Shaping a nanobody against a GNAT acetyltransferase domain

The target, an acetyltransferase (GNAT) domain-containing protein from Arcanobacterium phocae: MEQKQAIFSDSDTFSGDEIQQLYDSVGWSSYTQQLEVLLAGLRQSTRVVTARQNGKLIGLCRLMSDGATIVYIQDILVSPEFQRTSVGSRLLMLALEPYSGVRQKVLLTDNEEQQRAFYMKHGFTEIQDYSSSELRAFVQIHGV

The starting nanobody: EVQLVESGGGLVQAGGSLRLSCVASGITIEDEVMAWYRQPPGNERDWVATILGELTSYADSVKGRFTVSRDNAKNTLYLQMNSLEPEDTATYYCWDADEQIWGQGTLVTVSS

Predicted complex (target, then binder):
Amino acid sequence: MEQKQAIFSDSDTFSGDEIQQLYDSVGWSSYTQQLEVLLAGLRQSTRVVTARQNGKLIGLCRLMSDGATIVYIQDILVSPEFQRTSVGSRLLMLALEPYSGVRQKVLLTDNEEQQRAFYMKHGFTEIQDYSSSELRAFVQIHGV
Amino acid sequence: EVQLVESGGGLVQAGGSLRLSCVASGITIEDEVMAWYRQPPGNERDWVATILGELTSYADSVKGRFTVSRDNAKNTLYLQMNSLEPEDTATYYCWDADEQIWGQGTLVTVSS
Repeated sequence: MEQKQAIFSDSDTFSGDEIQQLYDSVGWSSYTQQLEVLLAGLRQSTRVVTARQNGKLIGLCRLMSDGATIVYIQDILVSPEFQRTSVGSRLLMLALEPYSGVRQKVLLTDNEEQQRAFYMKHGFTEIQDYSSSELRAFVQIHGV
Repeated sequence: EVQLVESGGGLVQAGGSLRLSCVASGITIEDEVMAWYRQPPGNERDWVATILGELTSYADSVKGRFTVSRDNAKNTLYLQMNSLEPEDTATYYCWDADEQIWGQGTLVTVSS
């Protein structure tokens, strides 16, 4: 019954205030301290799927892709009151739907068991557990 | 109490088909994220497919050969497996991600 009230869209338009409220609600305040940079990133993202309940933005998933060889999942976030629902999974599955044929799907996330479990239920494997074991990942992240 | 019971496994020759069933009790699967995993002889569990509502996703190794579906009236998850190969030999488990509950598994053996 709760899911009948949430509306998902891949063509939504949203305000800076809505984005600030959503990102702040999950503690991602470093993003909203440079809101215009975040908004520019959202505009440049290949695909953004939103979830709304009663008009309120309650979740978002965004990704970058060349449409053919790679998809990078940058953000999935759901407001705290909806985190015990299927909203996050629905956002991810809807965001990835056009890319079912893309061989490489990649993301980075915090070292939290709950996030690990979330991605594993959607078929992701941590790189150190990948069965071929022939891959390395390299990162350069400022502020750590 | 939530329980998931798999059935439909067995011995099949390469190229054959099987349909696995997973009957759920204690939950209503209609709104759950449900998945199939398999564990080949050895030790690693591999993701096979996920379903949420009408949304589905598949591992590359089974895409085009396997289909996940469900019958909400029977509270049952299905995995239709076609064009089976010896590499598909495994114990197949259904999984409710939100409850973090596994079924007991059903063995599929594909002979060459």

The site spans two largely helical stretches of the target, one bearing Ser86, Ser89, Arg90, Met93 and Leu94, the other Ala117, Met120, Lys121 and His122. All structures and binding effects here come from computer prediction, not from experiment. Numbering is sequential along each chain, with no antibody scheme applied. Replaced residues are always the binder's, and each round starts from the running best.

What happens with lysine in place of Ile51, glutamine in place of Leu52 and alanine in place of Leu55, all in CDR2? Ile51 has no steady contact, while Leu52 rests against the target's Ser86, Ser89, Arg90 and Met93, and Leu55 against Arg90, Met93 and Leu94. Predicted affinity falls sharply. The variant cannot be placed with confidence, perhaps because a polar and a small side chain cover this greasy patch poorly.

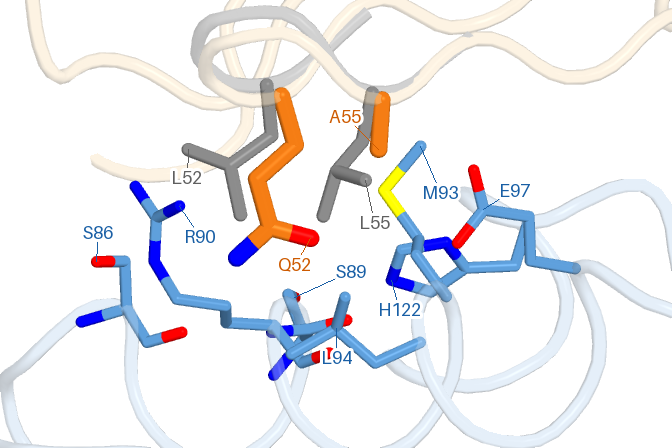
Gln52 and Ala55 on the earlier pose near the target's Arg90, Met93 and Leu94, with old side chains gray, new ones orange and target residues blue. Each close-up shows one of several predicted models, with close polar atoms joined by dashes; a bond that most other predictions lack is treated as absent in the text.

How about threonine in place of Val33, aspartate in place of Leu55 and valine in place of Thr56? Val33, in CDR1, grazes the target's Ser89, Lys121 and His122, and Thr56 brushes Met93 beside Leu55. The design ranks far worse. Its pose is uncertain, and a charge against the target's Met93 and Leu94 is one plausible cause.

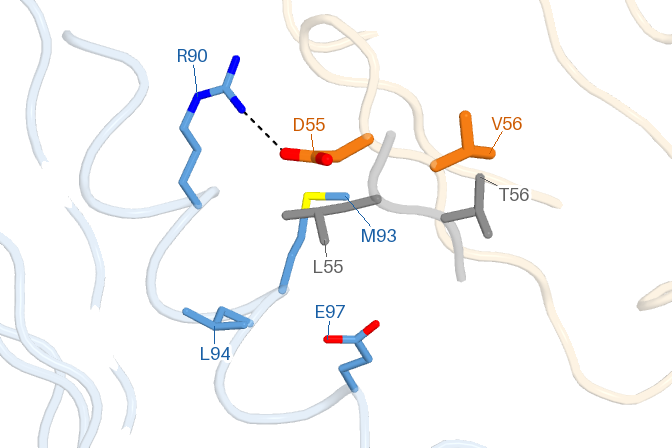
Asp55 and Val56 with the target's Arg90, Met93 and Leu94.

What follows from leucine in place of Asp31, lysine in place of Ile51, valine in place of Leu52 and phenylalanine in place of Leu55? Asp31 only skims the target's Ser86, whereas the leucines cover Met93. Predicted binding is reduced, and no reliable pose emerges. Positions 52 and 55 stay hydrophobic, so shape may matter, though Leu31 or Lys51 could be responsible.

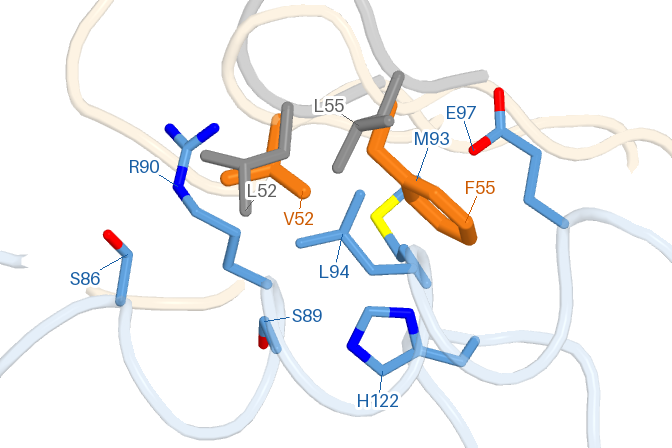
Val52 and Phe55 on the earlier pose, by the target's Arg90, Met93 and Leu94.

What about phenylalanine in place of both Leu52 and Ala97, with glutamate in place of Asp98? Leu52 sits on the target's Met93 helix; in CDR3, Ala97 leans on the target's Lys121 and Asp98 forms a salt bridge with it. This is expected to be a much weaker binder. It finds no convincing pose, possibly because the rings crowd the interface.

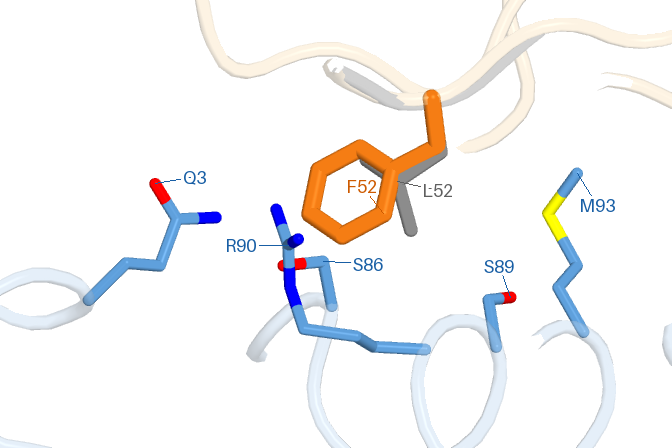
Phe52 on the earlier pose, facing the target's Ser86, Ser89, Arg90 and Met93.

How does the binder fare with arginine in place of Leu52, isoleucine in place of Leu55, glycine in place of Ala97 and serine in place of Asp98? The old residues meet the target around Arg90, Met93 and Lys121. The result is far inferior by the score, with no trustworthy pose. Arg52 would bring positive charge toward the target's Arg90, but its share of the loss is unknown.

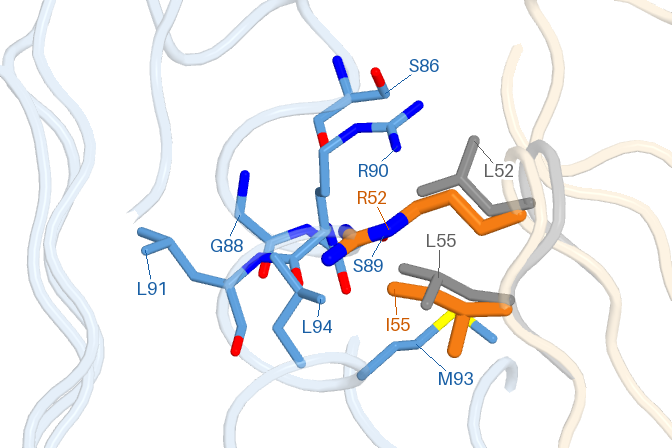
Arg52 and Ile55 on the earlier pose, near the target's Arg90, Met93 and Leu94.

What does proline in place of Ala97 do alone? The alanine lies against the target's Lys121. Predicted affinity rises, and this becomes the running best. Proline touches the same lysine, so the contacts do not explain the gain; its ring may steady CDR3 in this setting.

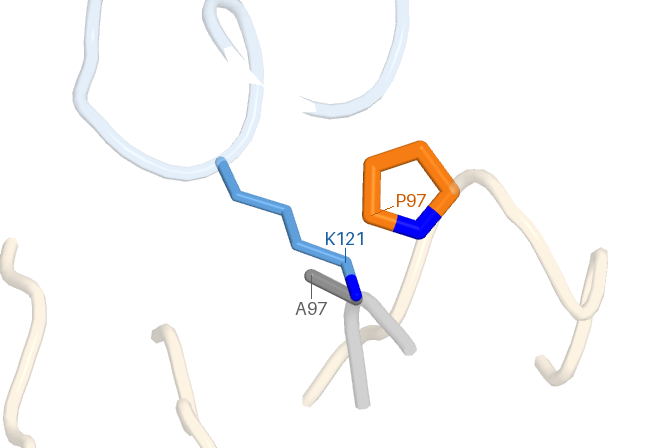
Pro97 beside the target's Lys121, with the old binder laid onto the new pose.

What comes of asparagine in place of Asp31, threonine in place of Val33 and glycine in place of Leu52? The first two lightly touch the target, at Ser86 and at Ser89 and His122 respectively, while Leu52 nestles against the Met93 helix. Predicted binding is greatly reduced and the pose is unresolved. Glycine probably leaves a gap where leucine sat.

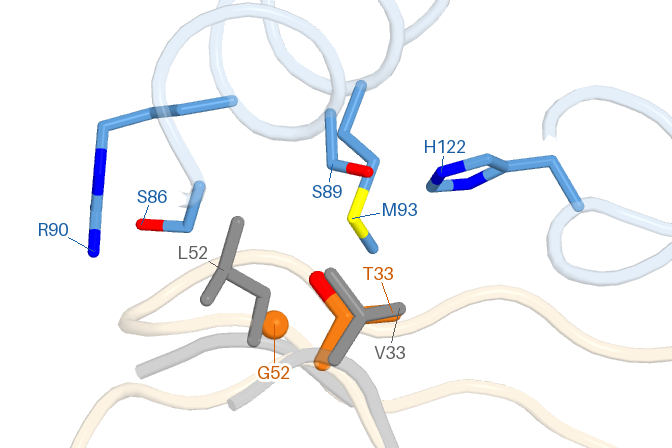
Thr33 and Gly52 on the earlier pose, with the target's Ser89, Met93 and His122.

And serine in place of Val33 by itself? The valine just reaches the target's Ser89 and His122. The design ranks worse. Ser33 lies against the target's Lys121 and hydrogen bonds to it, but the binder's Glu54 loses a salt bridge to the target's Arg90. The new bond may not repay that loss.

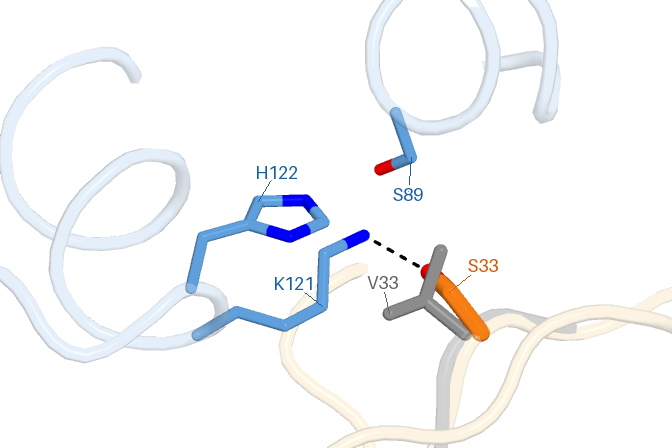
Ser33 among the target's Ser89, Lys121 and His122.

What is the effect of asparagine in place of Leu55, isoleucine in place of Thr56, asparagine in place of Asp96 and isoleucine in place of Pro97? Leu55 covers the target's Met93, Thr56 brushes it, Asp96 has no steady partner and Pro97 meets Lys121. Predicted affinity falls steeply. With no dependable pose, disruption at both Met93 and Lys121 is only a guess.

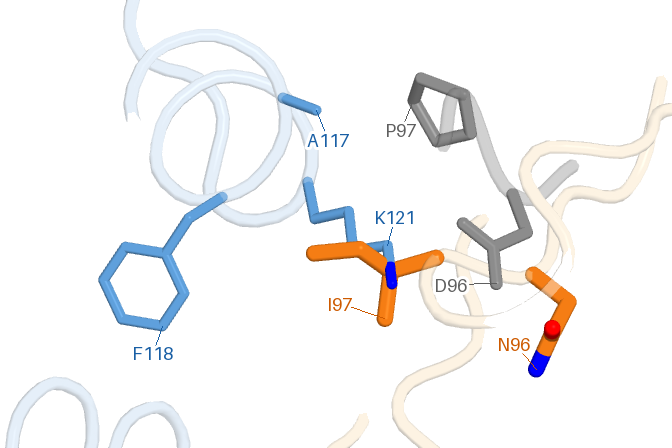
Asn96 and Ile97 on the earlier pose, near the target's Ala117 and Lys121.

How do glutamate in place of Asp31 and valine in place of both Leu52 and Leu55 perform? Asp31 skims the target's Ser86, and the leucines lie over Arg90 and Met93. A much weaker binder is expected, and its placement is uncertain. The shorter valines may lack the reach to fill this surface.

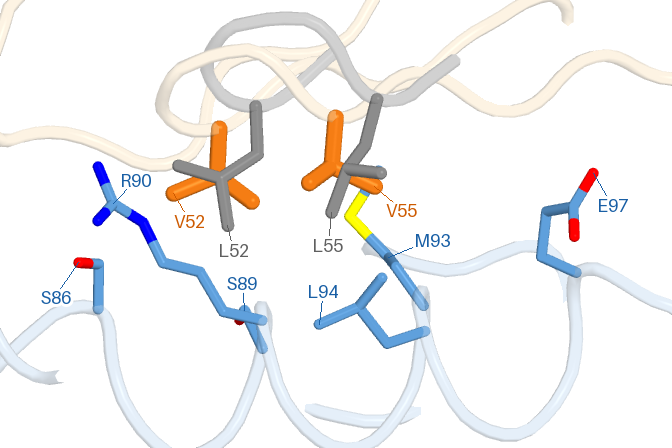
Val52 and Val55 opposite the target's Arg90, Met93 and Leu94.

What about methionine in place of Thr56, which hardly reaches the target's Met93? Predicted binding is essentially unchanged, and the running best stays. The longer side chain still only grazes Met93, suggesting a position at the rim. The binder's Glu54 loses its salt bridge to the target's Arg90 here too, so that loss need not be costly.

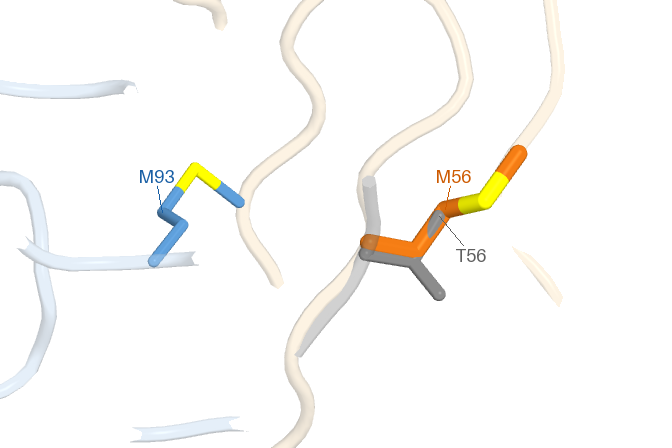
Met56 next to the target's Met93.

What happens with leucine in place of Val33, tryptophan in place of Thr50 and isoleucine in place of Asp98? Val33 grazes the target's Ser89 and His122, Thr50 in CDR2 hydrogen bonds to the backbone of Lys121, and Asp98 pairs with that lysine's charge. The variant is far inferior by the score and has no credible pose. Trading the lysine's polar partners for hydrophobic bulk is a likely reason.

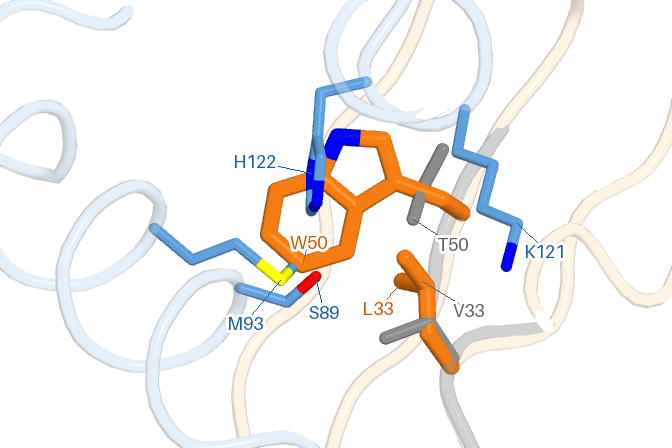
Leu33 and Trp50 on the earlier pose, by the target's Met93, Lys121 and His122.

How about aspartate in place of both Glu32 and Gly53, with arginine in place of Ser57? Neither Glu32 in CDR1 nor Gly53 in CDR2 has a steady contact, and Ser57 skims the target's Met93. Predicted binding is improved, and all three are carried forward. Asp32 remains unengaged, but Asp53 lies against the target's Arg90 and forms a salt bridge with it. Arg57 rests on the target's Met93 and hydrogen bonds to the backbone of His122, though it nears the like charge of Lys105. Either engaged residue could account for the gain.

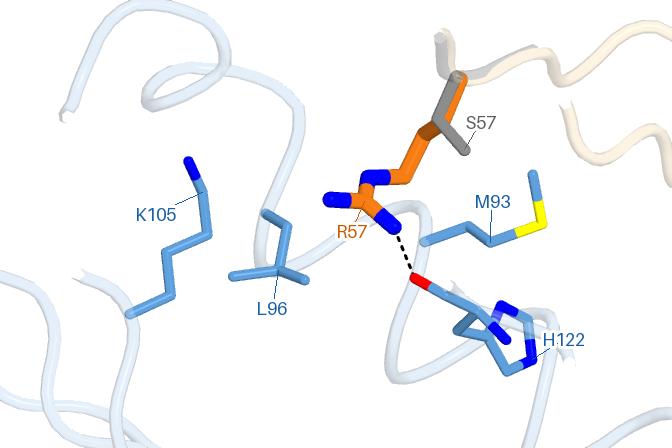
Arg57 with the target's Met93, Lys105 and His122.

What follows from serine in place of both Val33 and Arg57, glycine in place of Pro97 and leucine in place of Gln100? Val33 and Pro97 now both press on the target's Lys121, Arg57 meets Met93 and His122, and Gln100 in CDR3 brushes Glu113. Predicted affinity rises greatly, making this the running best.

Ser33 hydrogen bonds to the target's Ser89 and His122, and through its own backbone to Lys121. The binder's Asp32 now lies against the target's Ser86, hydrogen bonds to Ser89 and takes over the Lys121 salt bridge from Asp98. Ser57 and Gly97 touch only lightly, and Leu100 has no steady contact. Small residues at 33 and 97 may let CDR1 settle closer. Ser33 alone ranked worse earlier, so any benefit seems to depend on its neighbours.

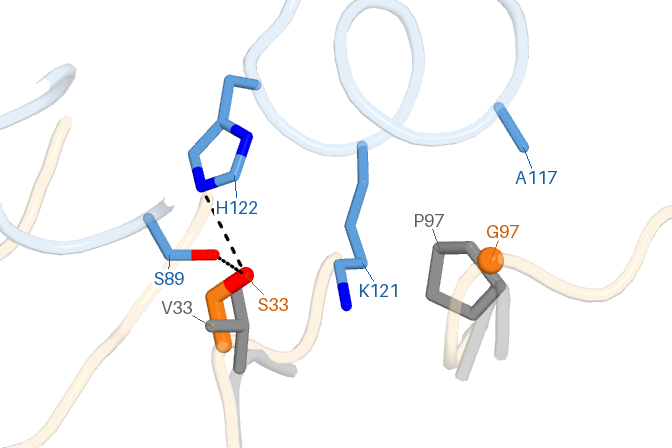
Ser33 and Gly97 around the target's Ser89, Ala117, Lys121 and His122.

What does threonine in place of Asp32 do? The aspartate engages the target's Ser86, Ser89 and Lys121. The design ranks worse. Thr32 merely grazes Lys121, while the binder's Ser33 loses its bond to the target's His122 and Ala35 its contact with Lys121. The carboxylate appears to help hold the loop in position.

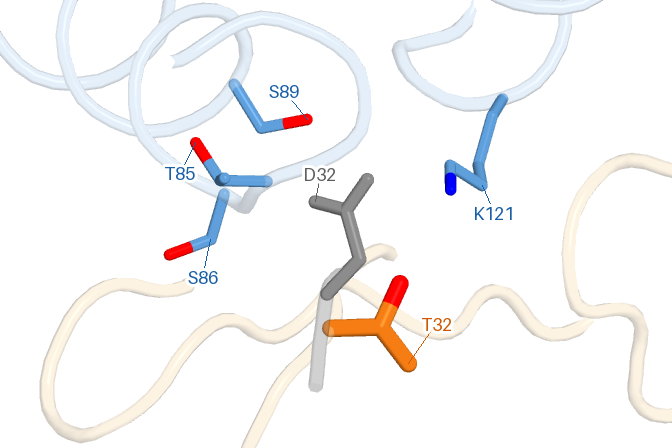
Thr32 near the target's Ser86, Ser89 and Lys121.

What comes of alanine in place of Ser33, aspartate in place of Leu52, glycine in place of Asp53 and tyrosine in place of Leu55? Ser33 bonds to the target's Ser89, Lys121 and His122, Asp53 pairs with Arg90, and the leucines cover Met93. Predicted binding is severely reduced, with no settled pose. Polar and hydrophobic contacts are disturbed together, so no single cause stands out.

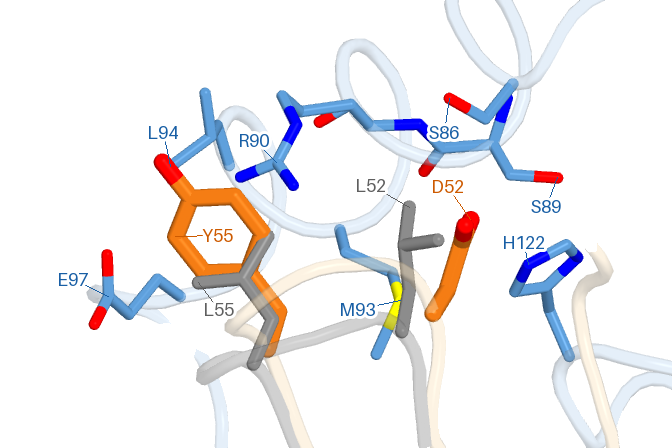
Asp52 and Tyr55 on the earlier pose, against the target's Arg90, Met93 and Leu94.

How does the design respond to isoleucine in place of Ser33, glutamine in place of Ser57 and alanine in place of Gly97? Ser33 holds its hydrogen bonds, while Ser57 skims the target's Met93 and Gly97 skims Ala117 and Lys121. It is expected to be a far weaker binder. Gln57 rests on Met93 and bonds to His122, and Ile33 and Ala97 press on Lys121, but the hydrogen bonds from position 33 and the contacts of the binder's Asp32 vanish. Added bulk around the lysine may push CDR1 away.

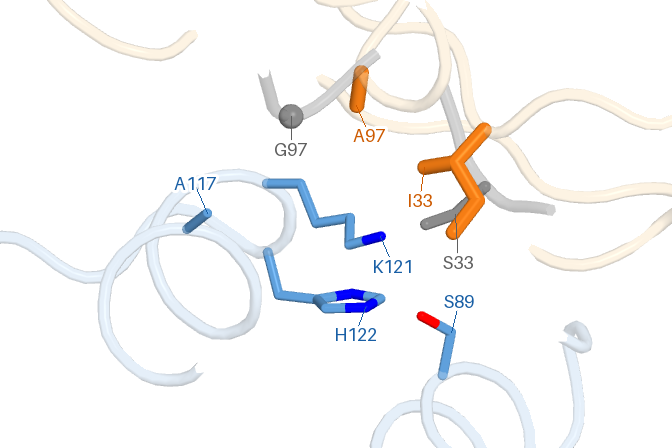
Ile33 and Ala97 with the target's Ser89, Ala117, Lys121 and His122.

What about arginine in place of Asp53, a salt bridge partner of the target's Arg90? Predicted affinity falls sharply. Arg53 puts like charges close together. The binder's Ser33 comes to lie against the target's Lys121 but loses its bond to His122, and Asp32 lets go of Ser86 and Ser89. Repulsion in CDR2 seems to unsettle CDR1 as well.

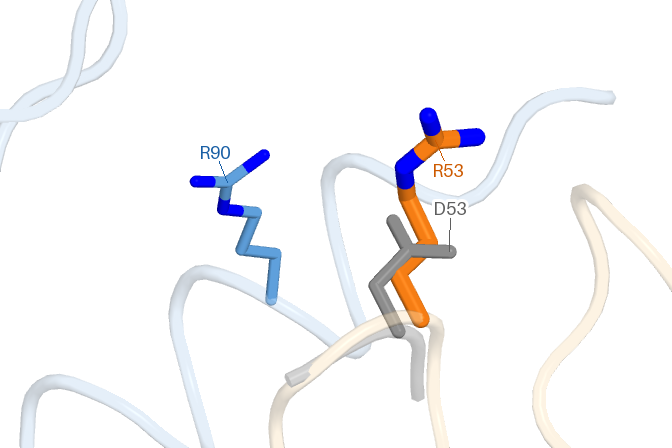
Arg53 facing the target's Arg90.

The overall best comes from round fourteen and ranks far better than the start, with a confidently predicted interface. It differs by Asp32, Ser33, Asp53, Gly97 and Leu100: EVQLVESGGGLVQAGGSLRLSCVASGITIEDDSMAWYRQPPGNERDWVATILDELTSYADSVKGRFTVSRDNAKNTLYLQMNSLEPEDTATYYCWDGDELIWGQGTLVTVSS

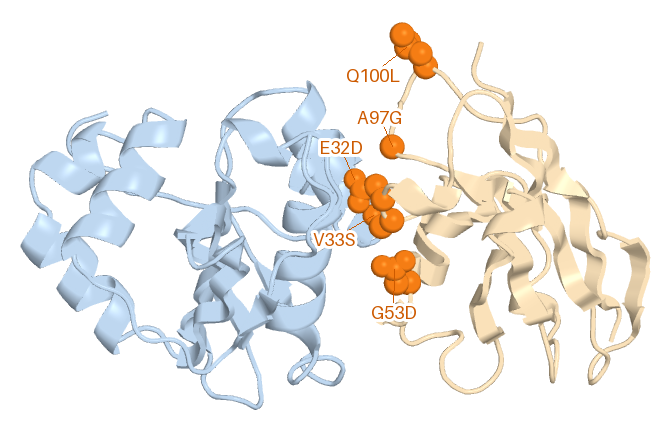
The final complex, target pale blue and binder pale orange, with side chains that differ from the start as orange spheres.

Against this target, the predictions favor a hydrophobic patch flanked by acidic residues. The binder's Leu52 and Leu55 cover the target's surface around Met93. Every variant that altered either lost its confident pose, although neither was replaced alone. Beside them, Asp53 and Glu54 answer the target's Arg90, and a positive charge at 53 is best avoided.

Around the target's Ser89, Lys121 and His122, the predictions favor aspartate at 32 together with a small hydrogen bonding serine at 33 and glycine at 97. These work as a set, since proline at 97 helped in an earlier setting and serine at 33 alone did not. Once that arrangement forms, avoid removing the charge at 32 or adding bulk at 33 and 97.

The favored design also keeps Tyr37, Trp47, Thr50 and Trp95 against the target's stretch from Ala117 to Gly123, while positions 56, 57 and 100 contribute little contact. Additional contacts appear worth having only when they leave the central ones intact.